The target is a DUF86 domain-containing protein from Corynebacterium.

Target sequence: MTPKEFQYGTVQKRLESLRRLLGELEKYQHVEADHLRANLSEMYAVFFMIQQIIDLSTDINQHIATTTLDIVDSNSRRGFETLIRAGILPKELEQDFSKSAALRNIITHQYVEVDLDIIAESIPRVLQLYGQYVNSVAGWLAGK

Starting antibody Fv, numbered sequentially along each chain: VH: QVQLQESGPGLVKPSETLSLTCTVSGFSILLSGWHWVRQAPGKGLEWLGVIMGILEPYYNTPFTSRLTISVDTSKNQFSLKLSSVTAADTAVYYCAREKQKALDHWGQGTLVTVSS VL: EIVLTQSPDFQSVTPKEKVTITCRASQSVRNYLHWYQQKPDQSPKLLIKHASTLESGIPSRFSGSGSGTDFTLTINSLEAEDAATYYCQQGTSYPWTFGQGTKLEIK

Backbone model:
């Protein structure tokens, strides 16, 4: 089996998309849950932005793991842990990434029942965490 | 049909750790905020802290060094640990669910006595 | 920390009379002010949320009003089972706080 080839341009485009999504989500960093309850279009936009931030990051993780770290696990549930063990992501953030995966599941499958205060309070956490993610991966990519 | 039930030892020795568990049924613990509130005999209600689903807990100021609130998602439970207890920690302890910043469901409460 | 001060601390009331309990906040809590009833040896029970919204299953003789710093719980025709201690609570900012309570007795 030939090794998969690292796709520098694809990772760079996904990082650019992440930066744009983080910039749009930042407009909501102080939003109150009552505002989202009263403005469903903005609520769904926030859900989409959070979901896409996490899904793009998971795609980057899978690509790096399979091409650069020679890991054959097609399931990307451990992708953040893999990049932490490789020194690409800070190990201090491991629990934060696990919590963000739970947030993505809530938004996708349980949004009808969730208290929107949880979503609103999660926005600053997502911005901080995935801002650090983008910086760490971009830094690694530049030294590659 | 959301129900909350506190459990744990009713008697704790001074200087030891008070440990309580709240078992939640009829609702996923990840989807709301979960609070601990206590009431000393003959006194008013005192807010101890909260854990909001997947978020980090927040503790009332006097308790920040002694209080831990945690979640066990596999059992749909959340817990309170209060270290270095004294007689002043004798109280009825309640767990409660937050919805839209109000406490809409409460456990029945459990008395914890701190005594030698 | 937001201090909630209830008035009165205690009131003895004749059945069928109107009862008013006030709660004053040391700073604005907007409408995140809630009222609870606690009977002896029972858990608190949510009556009014967000200043004025009656919780499901609570009798219509209970009502709440106010915003910002000054709030009122009203019982329009007191019944014997309304003898209890009443608490206000703010959910605007951590730490969350309760008023000191108002004990209501029936003459």
């Amino acid at each position: 089996m030939t090794p998969k080839e690292f796709q520098y341009g694809t990772v760079q485009k996904r990082l650019e998309s992440l930066r744009r999504l983080l910039g749009e989500l930042e407009k909501y960093q102080h939003v109150e849950a009552d505002h989202l309850r009263a403005n469903l279009s903005e609520m769904y936009a926030v859900f989409f932005m959070i979901q896409q931030i996490i899904d793009l990051s998971t795609d980057i993780n899978q690509h790096i793991a399979t091409t650069t770290l020679d890991i054959v696990d097609s399931n990307s549930r451990r992708g953040f842990e893999t990049l932490i063990r490789a020194g690409i992501l800070p190990k201090e953030l491991e629990q934060d990434f696990s919590k963000s995966a739970a947030l993505r599941n809530i938004i996708t499958h349980q949004y009808v029942e969730v208290d929107l205060d949880i979503i609103a309070e999660s926005i600053p956490r997502v911005l901080q965490l995935y801002g650090q993610y983008v910086n760490s991966v971009a830094g690694w990519l530049a030294g590659k | 049909q959301v129900q909350l039930q506190e459990s744990g030892p009713g008697l704790v020795k001074p200087s030891e750790t008070l440990s309580l568990t709240c078992t939640v049924s009829g609702f996923s613990i990840l989807l709301s905020g979960w609070h601990w509130v206590r009431q000393a005999p003959g006194k008013g209600l005192e807010w101890l802290g909260v854990i909001m689903g997947i978020l980090e807990p927040y503790y009332n100021t006097p308790f920040t060094s002694r209080l831990t609130i945690s979640v066990d998602t596999s059992k749909n439970q959340f817990s309170l640990k209060l270290s270095s207890v004294t007689a002043a920690d004798t109280a009825v302890y309640y767990c409660a669910r937050e919805k839209q910043k109000a406490l809409d469901h409460w456990g029945q409460g459990t008395l914890v006595t701190v005594s030698s | 920390e937001i201090v909630l001060t209830q008035s009165p601390d205690f009131q003895s009331v004749t059945p069928k009379e109107k009862v008013t309990i006030t709660c004053r906040a040391s700073q604005s809590v907007r409408n995140y002010l809630h009222w609870y009833q606690q009977k002896p040896d029972q858990s608190p029970k949510l009556l009014i949320k967000h200043a004025s919204t009656l919780e499901s299953g609570i009798p219509s003789r209970f009502s709440g009003s106010g915003s910002g710093t000054d709030f009122t719980l009203t019982i329009n025709s007191l019944e014997a089972e309304d003898a209890a201690t009443y608490y206000c609570q703010q959910g605007t900012s951590y730490p969350w706080t309760f008023g000191q309570g108002t004990k209501l007795e029936i003459k």

All structures and binding effects described here are computed predictions rather than laboratory measurements.

The first mutant, heavy-chain I54R/K99F, underperforms the starting design in silico by a wide margin. Heavy-chain Ile54 in CDR-H2 originally rests against target Leu103, while heavy-chain Lys99 in CDR-H3 only grazes target Asp115. The mutant has no reliable modelled pose. A charged arginine may suit the hydrophobic contact poorly, but the swaps cannot be judged separately.

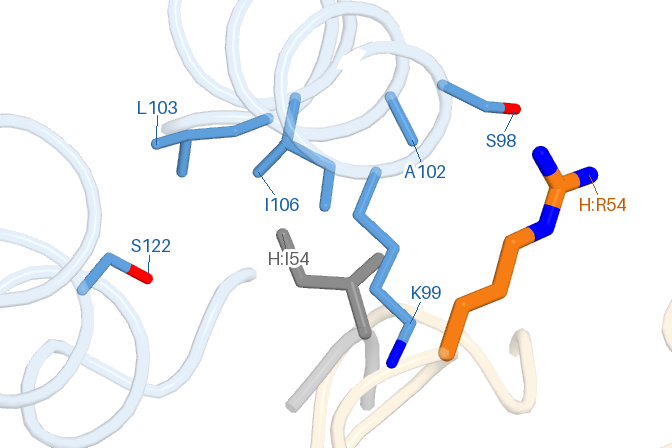
Heavy-chain I54R laid onto the earlier pose, with the old side chain in gray, the new one in orange and target residues, including Ala102, Leu103 and Ile106, in blue. Throughout, dashed lines are the polar contacts of just the one model drawn; only those that persist from model to model count as bonds in the text.

With heavy-chain L55D, predicted binding is sharply reduced. Leu55 in CDR-H2 lies against target Glu121, Ser122 and Arg125, and the mutant cannot be placed with confidence. Even charged residues offer nonpolar stems for packing. Aspartate probably covers less of that surface and may be repelled by Glu121.

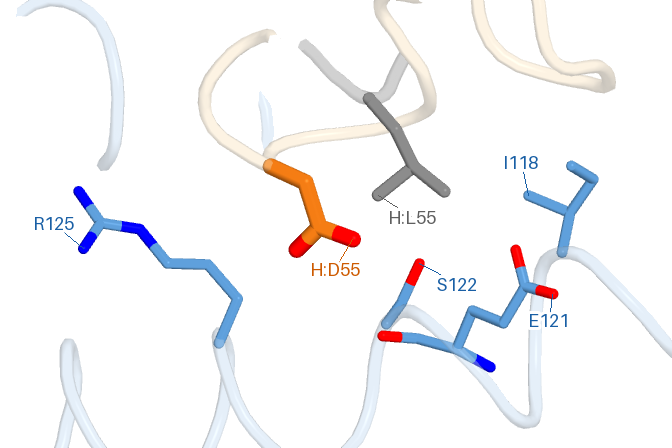
Heavy-chain L55D with target Ile118, Glu121, Ser122 and Arg125.

Heavy-chain L31Y/E56I gives much lower predicted affinity. Leu31 in CDR-H1 nestles against target Ile106, Gln110 and Val114, and its backbone hydrogen-bonds to that of target Asp115. Heavy-chain Glu56 in CDR-H2 sits near the like-charged target Asp96. Any relief from removing that charge is not enough to carry the pair, whose new contacts are uncertain.

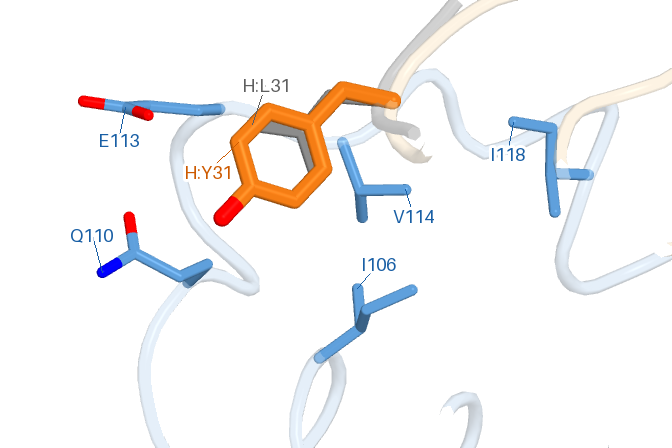
Heavy-chain L31Y with target Ile106, Gln110 and Val114.

The swap heavy-chain K101R makes the modelled interface deteriorate severely. Lys101 in CDR-H3 lies against target Asp117 and forms a salt bridge with it. Arginine keeps the charge yet yields no dependable pose, which suggests that the size or geometry of the charged group also matters.

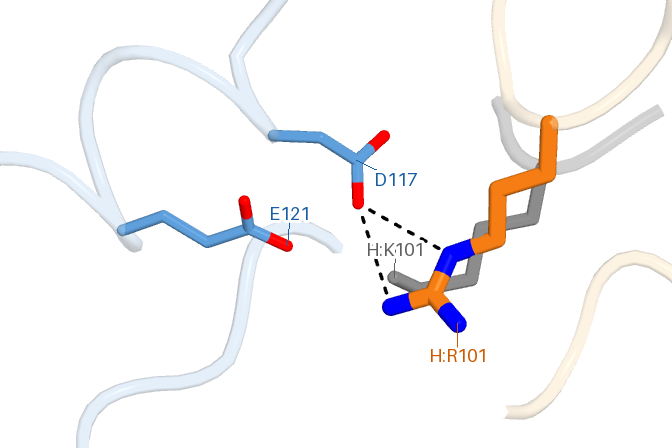
Heavy-chain K101R with target Asp117 and Glu121.

Heavy-chain I54V greatly reduces predicted binding. Valine retains the branched, hydrophobic character of isoleucine but is one carbon smaller, and the model no longer settles on a binding mode. Contact with target Leu103 may need the full reach of isoleucine.

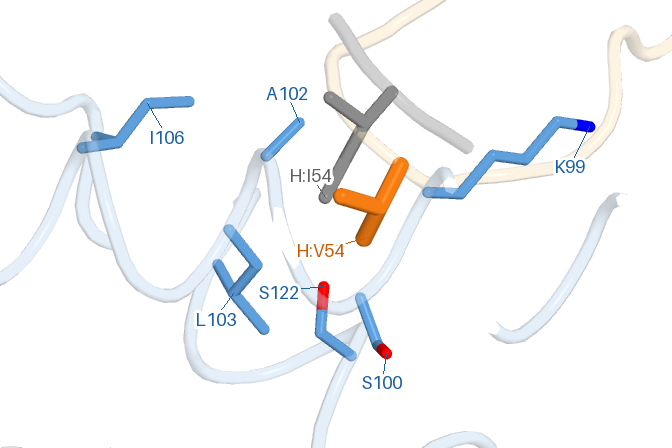
Heavy-chain I54V with target Ala102, Leu103 and Ile106.

On its own, heavy-chain L31Y strongly underperforms in silico, so this swap is damaging even without E56I. No trustworthy pose shows where the tyrosine goes. Its ring is plausibly too bulky for the space leucine fills beside target Ile106 and Val114, and could disturb the backbone hydrogen bond to Asp115.

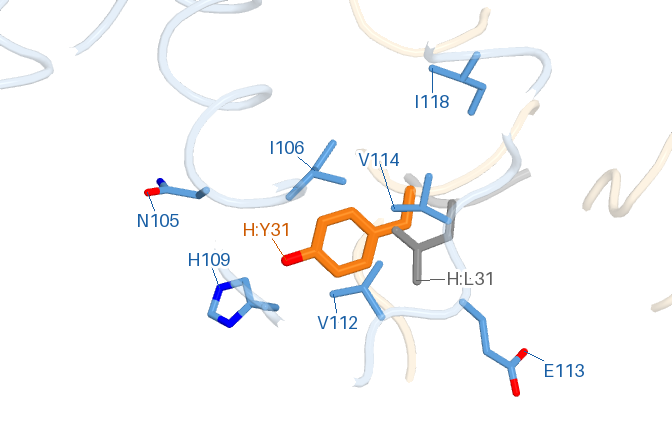
Heavy-chain L31Y with target Ile106, His109, Val112 and Val114.

For heavy-chain L31D/E56N, predicted affinity is far lower. Asparagine removes the charge near target Asp96, while aspartate introduces one where leucine meets target Ile106 and Val114. Burying a carboxylate there could be costly, although the pose is unresolved and neither swap is isolated.

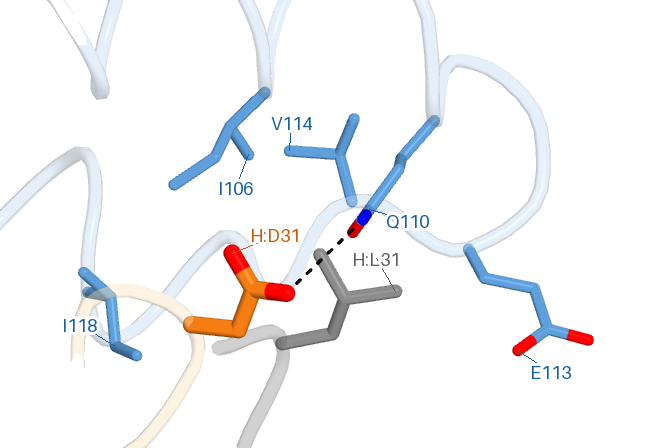
Heavy-chain L31D with target Ile106, Gln110, Glu113 and Val114.

Combining heavy-chain I54E/E56A causes a large deterioration of the modelled interface. Alanine removes the acid near target Asp96, but glutamate replaces the hydrophobic partner of target Leu103. No convincing complex emerges. Together with the arginine and valine mutants, this is consistent with position 54 needing both the shape and the nonpolar character of isoleucine.

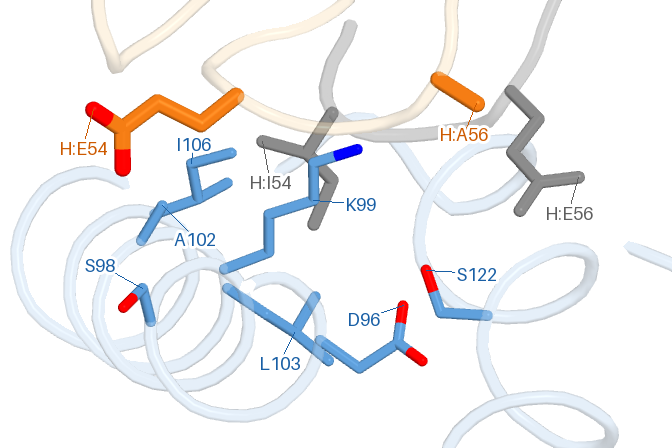
Heavy-chain I54E/E56A with target Asp96, Lys99 and Leu103.

Heavy-chain L31D/L55D leaves predicted binding much reduced. The leucines that cover target Ile106 and Val114 and the helical surface around Glu121 both become short acids, and the antibody's placement is uncertain. Lost packing is a likely cause, and L55D alone already produces a large drop.

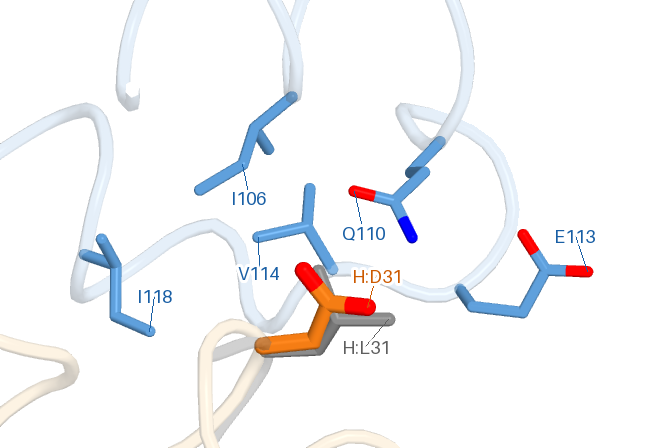
Heavy-chain L31D overlaid on the earlier pose, with target Ile106, Gln110 and Val114.

The mutant heavy-chain L30D/A102N also underperforms heavily in silico. Leu30 in CDR-H1 only brushes target Ile106 and Ile118, and heavy-chain Ala102 in CDR-H3 has no persistent target contact. These contacts do not explain the loss, and the mutant offers no reliable pose to inspect.

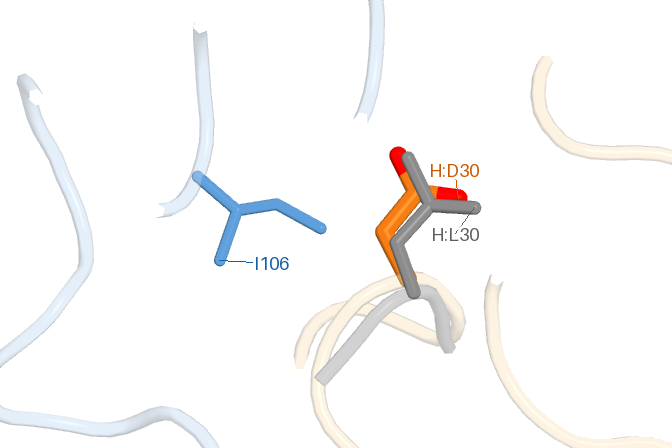
Heavy-chain L30D overlaid on the earlier pose, with target Ile106.

Heavy-chain L31W/L55R has far lower predicted affinity. Tryptophan may crowd the space beside target Ile106, Gln110 and Val114, while arginine brings a positive charge toward target Arg125. Without a credible pose or separate tests of these swaps, neither can be singled out. The starting sequence remains the best design so far.

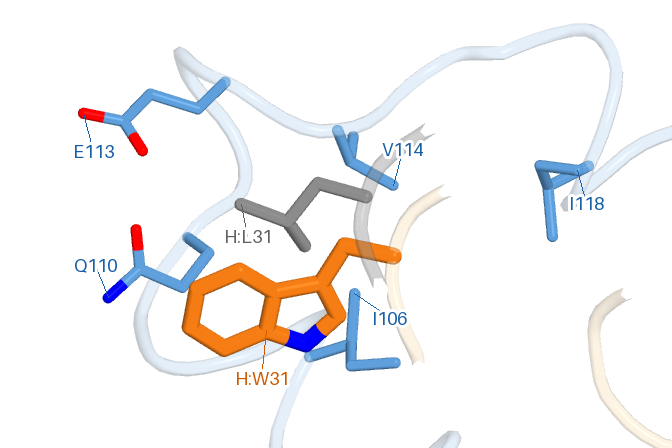
Heavy-chain L31W with target Ile106, Gln110 and Val114.

With heavy-chain E56D/Q100E, predicted binding is improved. Where Glu56 sits near the like-charged target Asp96, the shorter Asp56 forms salt bridges with target Lys99 and Arg125 and rests against the latter. In CDR-H3, Glu100 keeps the glutamine's packing against target Arg37 and its backbone hydrogen bond to target Asp115, and adds a salt bridge to Arg37. Both swaps pair an acid with basic target residues, which probably explains the gain, though their shares are unknown. Both are carried forward in the new best design so far.

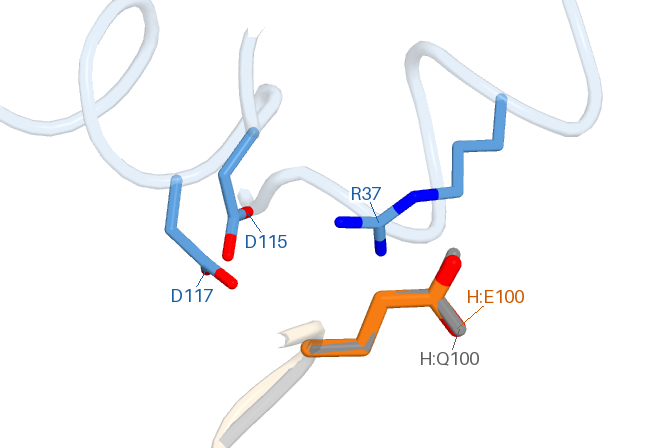
Heavy-chain Q100E with target Arg37, Asp115 and Asp117.

Heavy-chain D56I underperforms the best design so far in silico. The salt bridges to target Lys99 and Arg125 disappear, and isoleucine only skims those residues. Since heavy-chain Glu100 is still present, the result suggests that the carboxylate of Asp56 makes its own contribution.

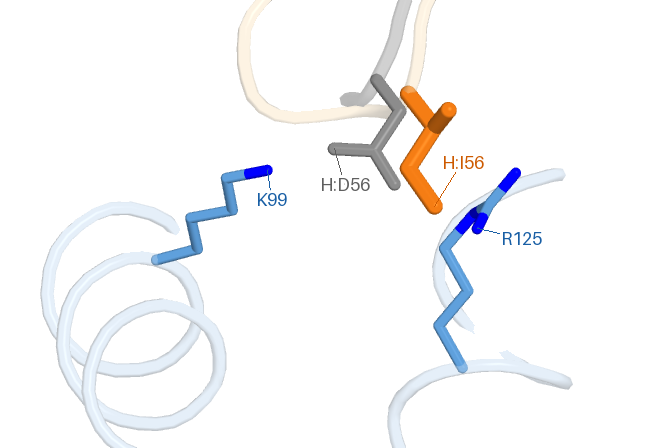
Heavy-chain D56I with target Lys99 and Arg125.

With heavy-chain E98S, the modelled interface improves over the best design so far. Glu98 in CDR-H3 lies close to two other acids, target Asp115 and Asp117, whereas the small, neutral serine makes only faint contact with Asp115. Heavy-chain Leu55 also regains packing against target Ser122. Serine adds no strong contact of its own, so relief of charge repulsion is the likely benefit, and the swap is kept.

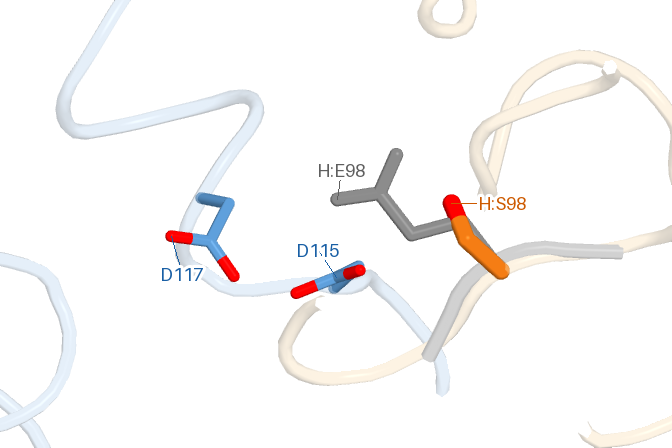
Heavy-chain E98S with target Asp115 and Asp117.

The best design overall is heavy-chain E56D/E98S/Q100E, which far outperforms the start in silico and has a confidently modelled interface.

Final sequence: VH: QVQLQESGPGLVKPSETLSLTCTVSGFSILLSGWHWVRQAPGKGLEWLGVIMGILDPYYNTPFTSRLTISVDTSKNQFSLKLSSVTAADTAVYYCARSKEKALDHWGQGTLVTVSS VL: EIVLTQSPDFQSVTPKEKVTITCRASQSVRNYLHWYQQKPDQSPKLLIKHASTLESGIPSRFSGSGSGTDFTLTINSLEAEDAATYYCQQGTSYPWTFGQGTKLEIK

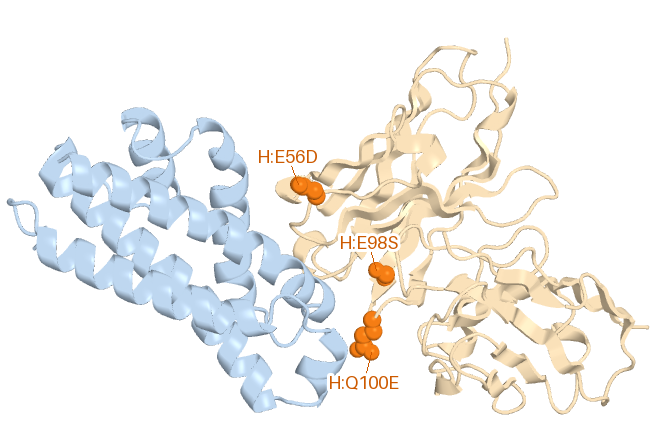
The final complex, with the target in pale blue, the antibody in pale orange and the side chains that differ from the start as orange spheres.

Against this target, the predictions favor closely fitted aliphatic side chains supported by complementary charges. Heavy-chain Leu31 covers target Ile106, Gln110 and Val114, heavy-chain Ile54 meets target Leu103, and heavy-chain Leu55 lies along target Glu121, Ser122 and Arg125. The preferred heavy-chain charges are aspartate at 56 for target Lys99 and Arg125, lysine at 101 for target Asp117, and probably glutamate at 100 for target Arg37. A small neutral residue suits heavy-chain position 98. Three further contacts persist but are untested: heavy-chain Met52 with target Asp117 and Ile118, light-chain Arg30 with target Glu32, and light-chain Tyr32 with target Asp34.

On the heavy chain, the predictions argue against aromatic or acidic residues at 31, charges at 54 or 55, and an acid at 98, though some of that evidence comes from paired swaps. Even the conservative I54V and K101R sharply reduce predicted binding, so side-chain shape appears to matter alongside chemical class.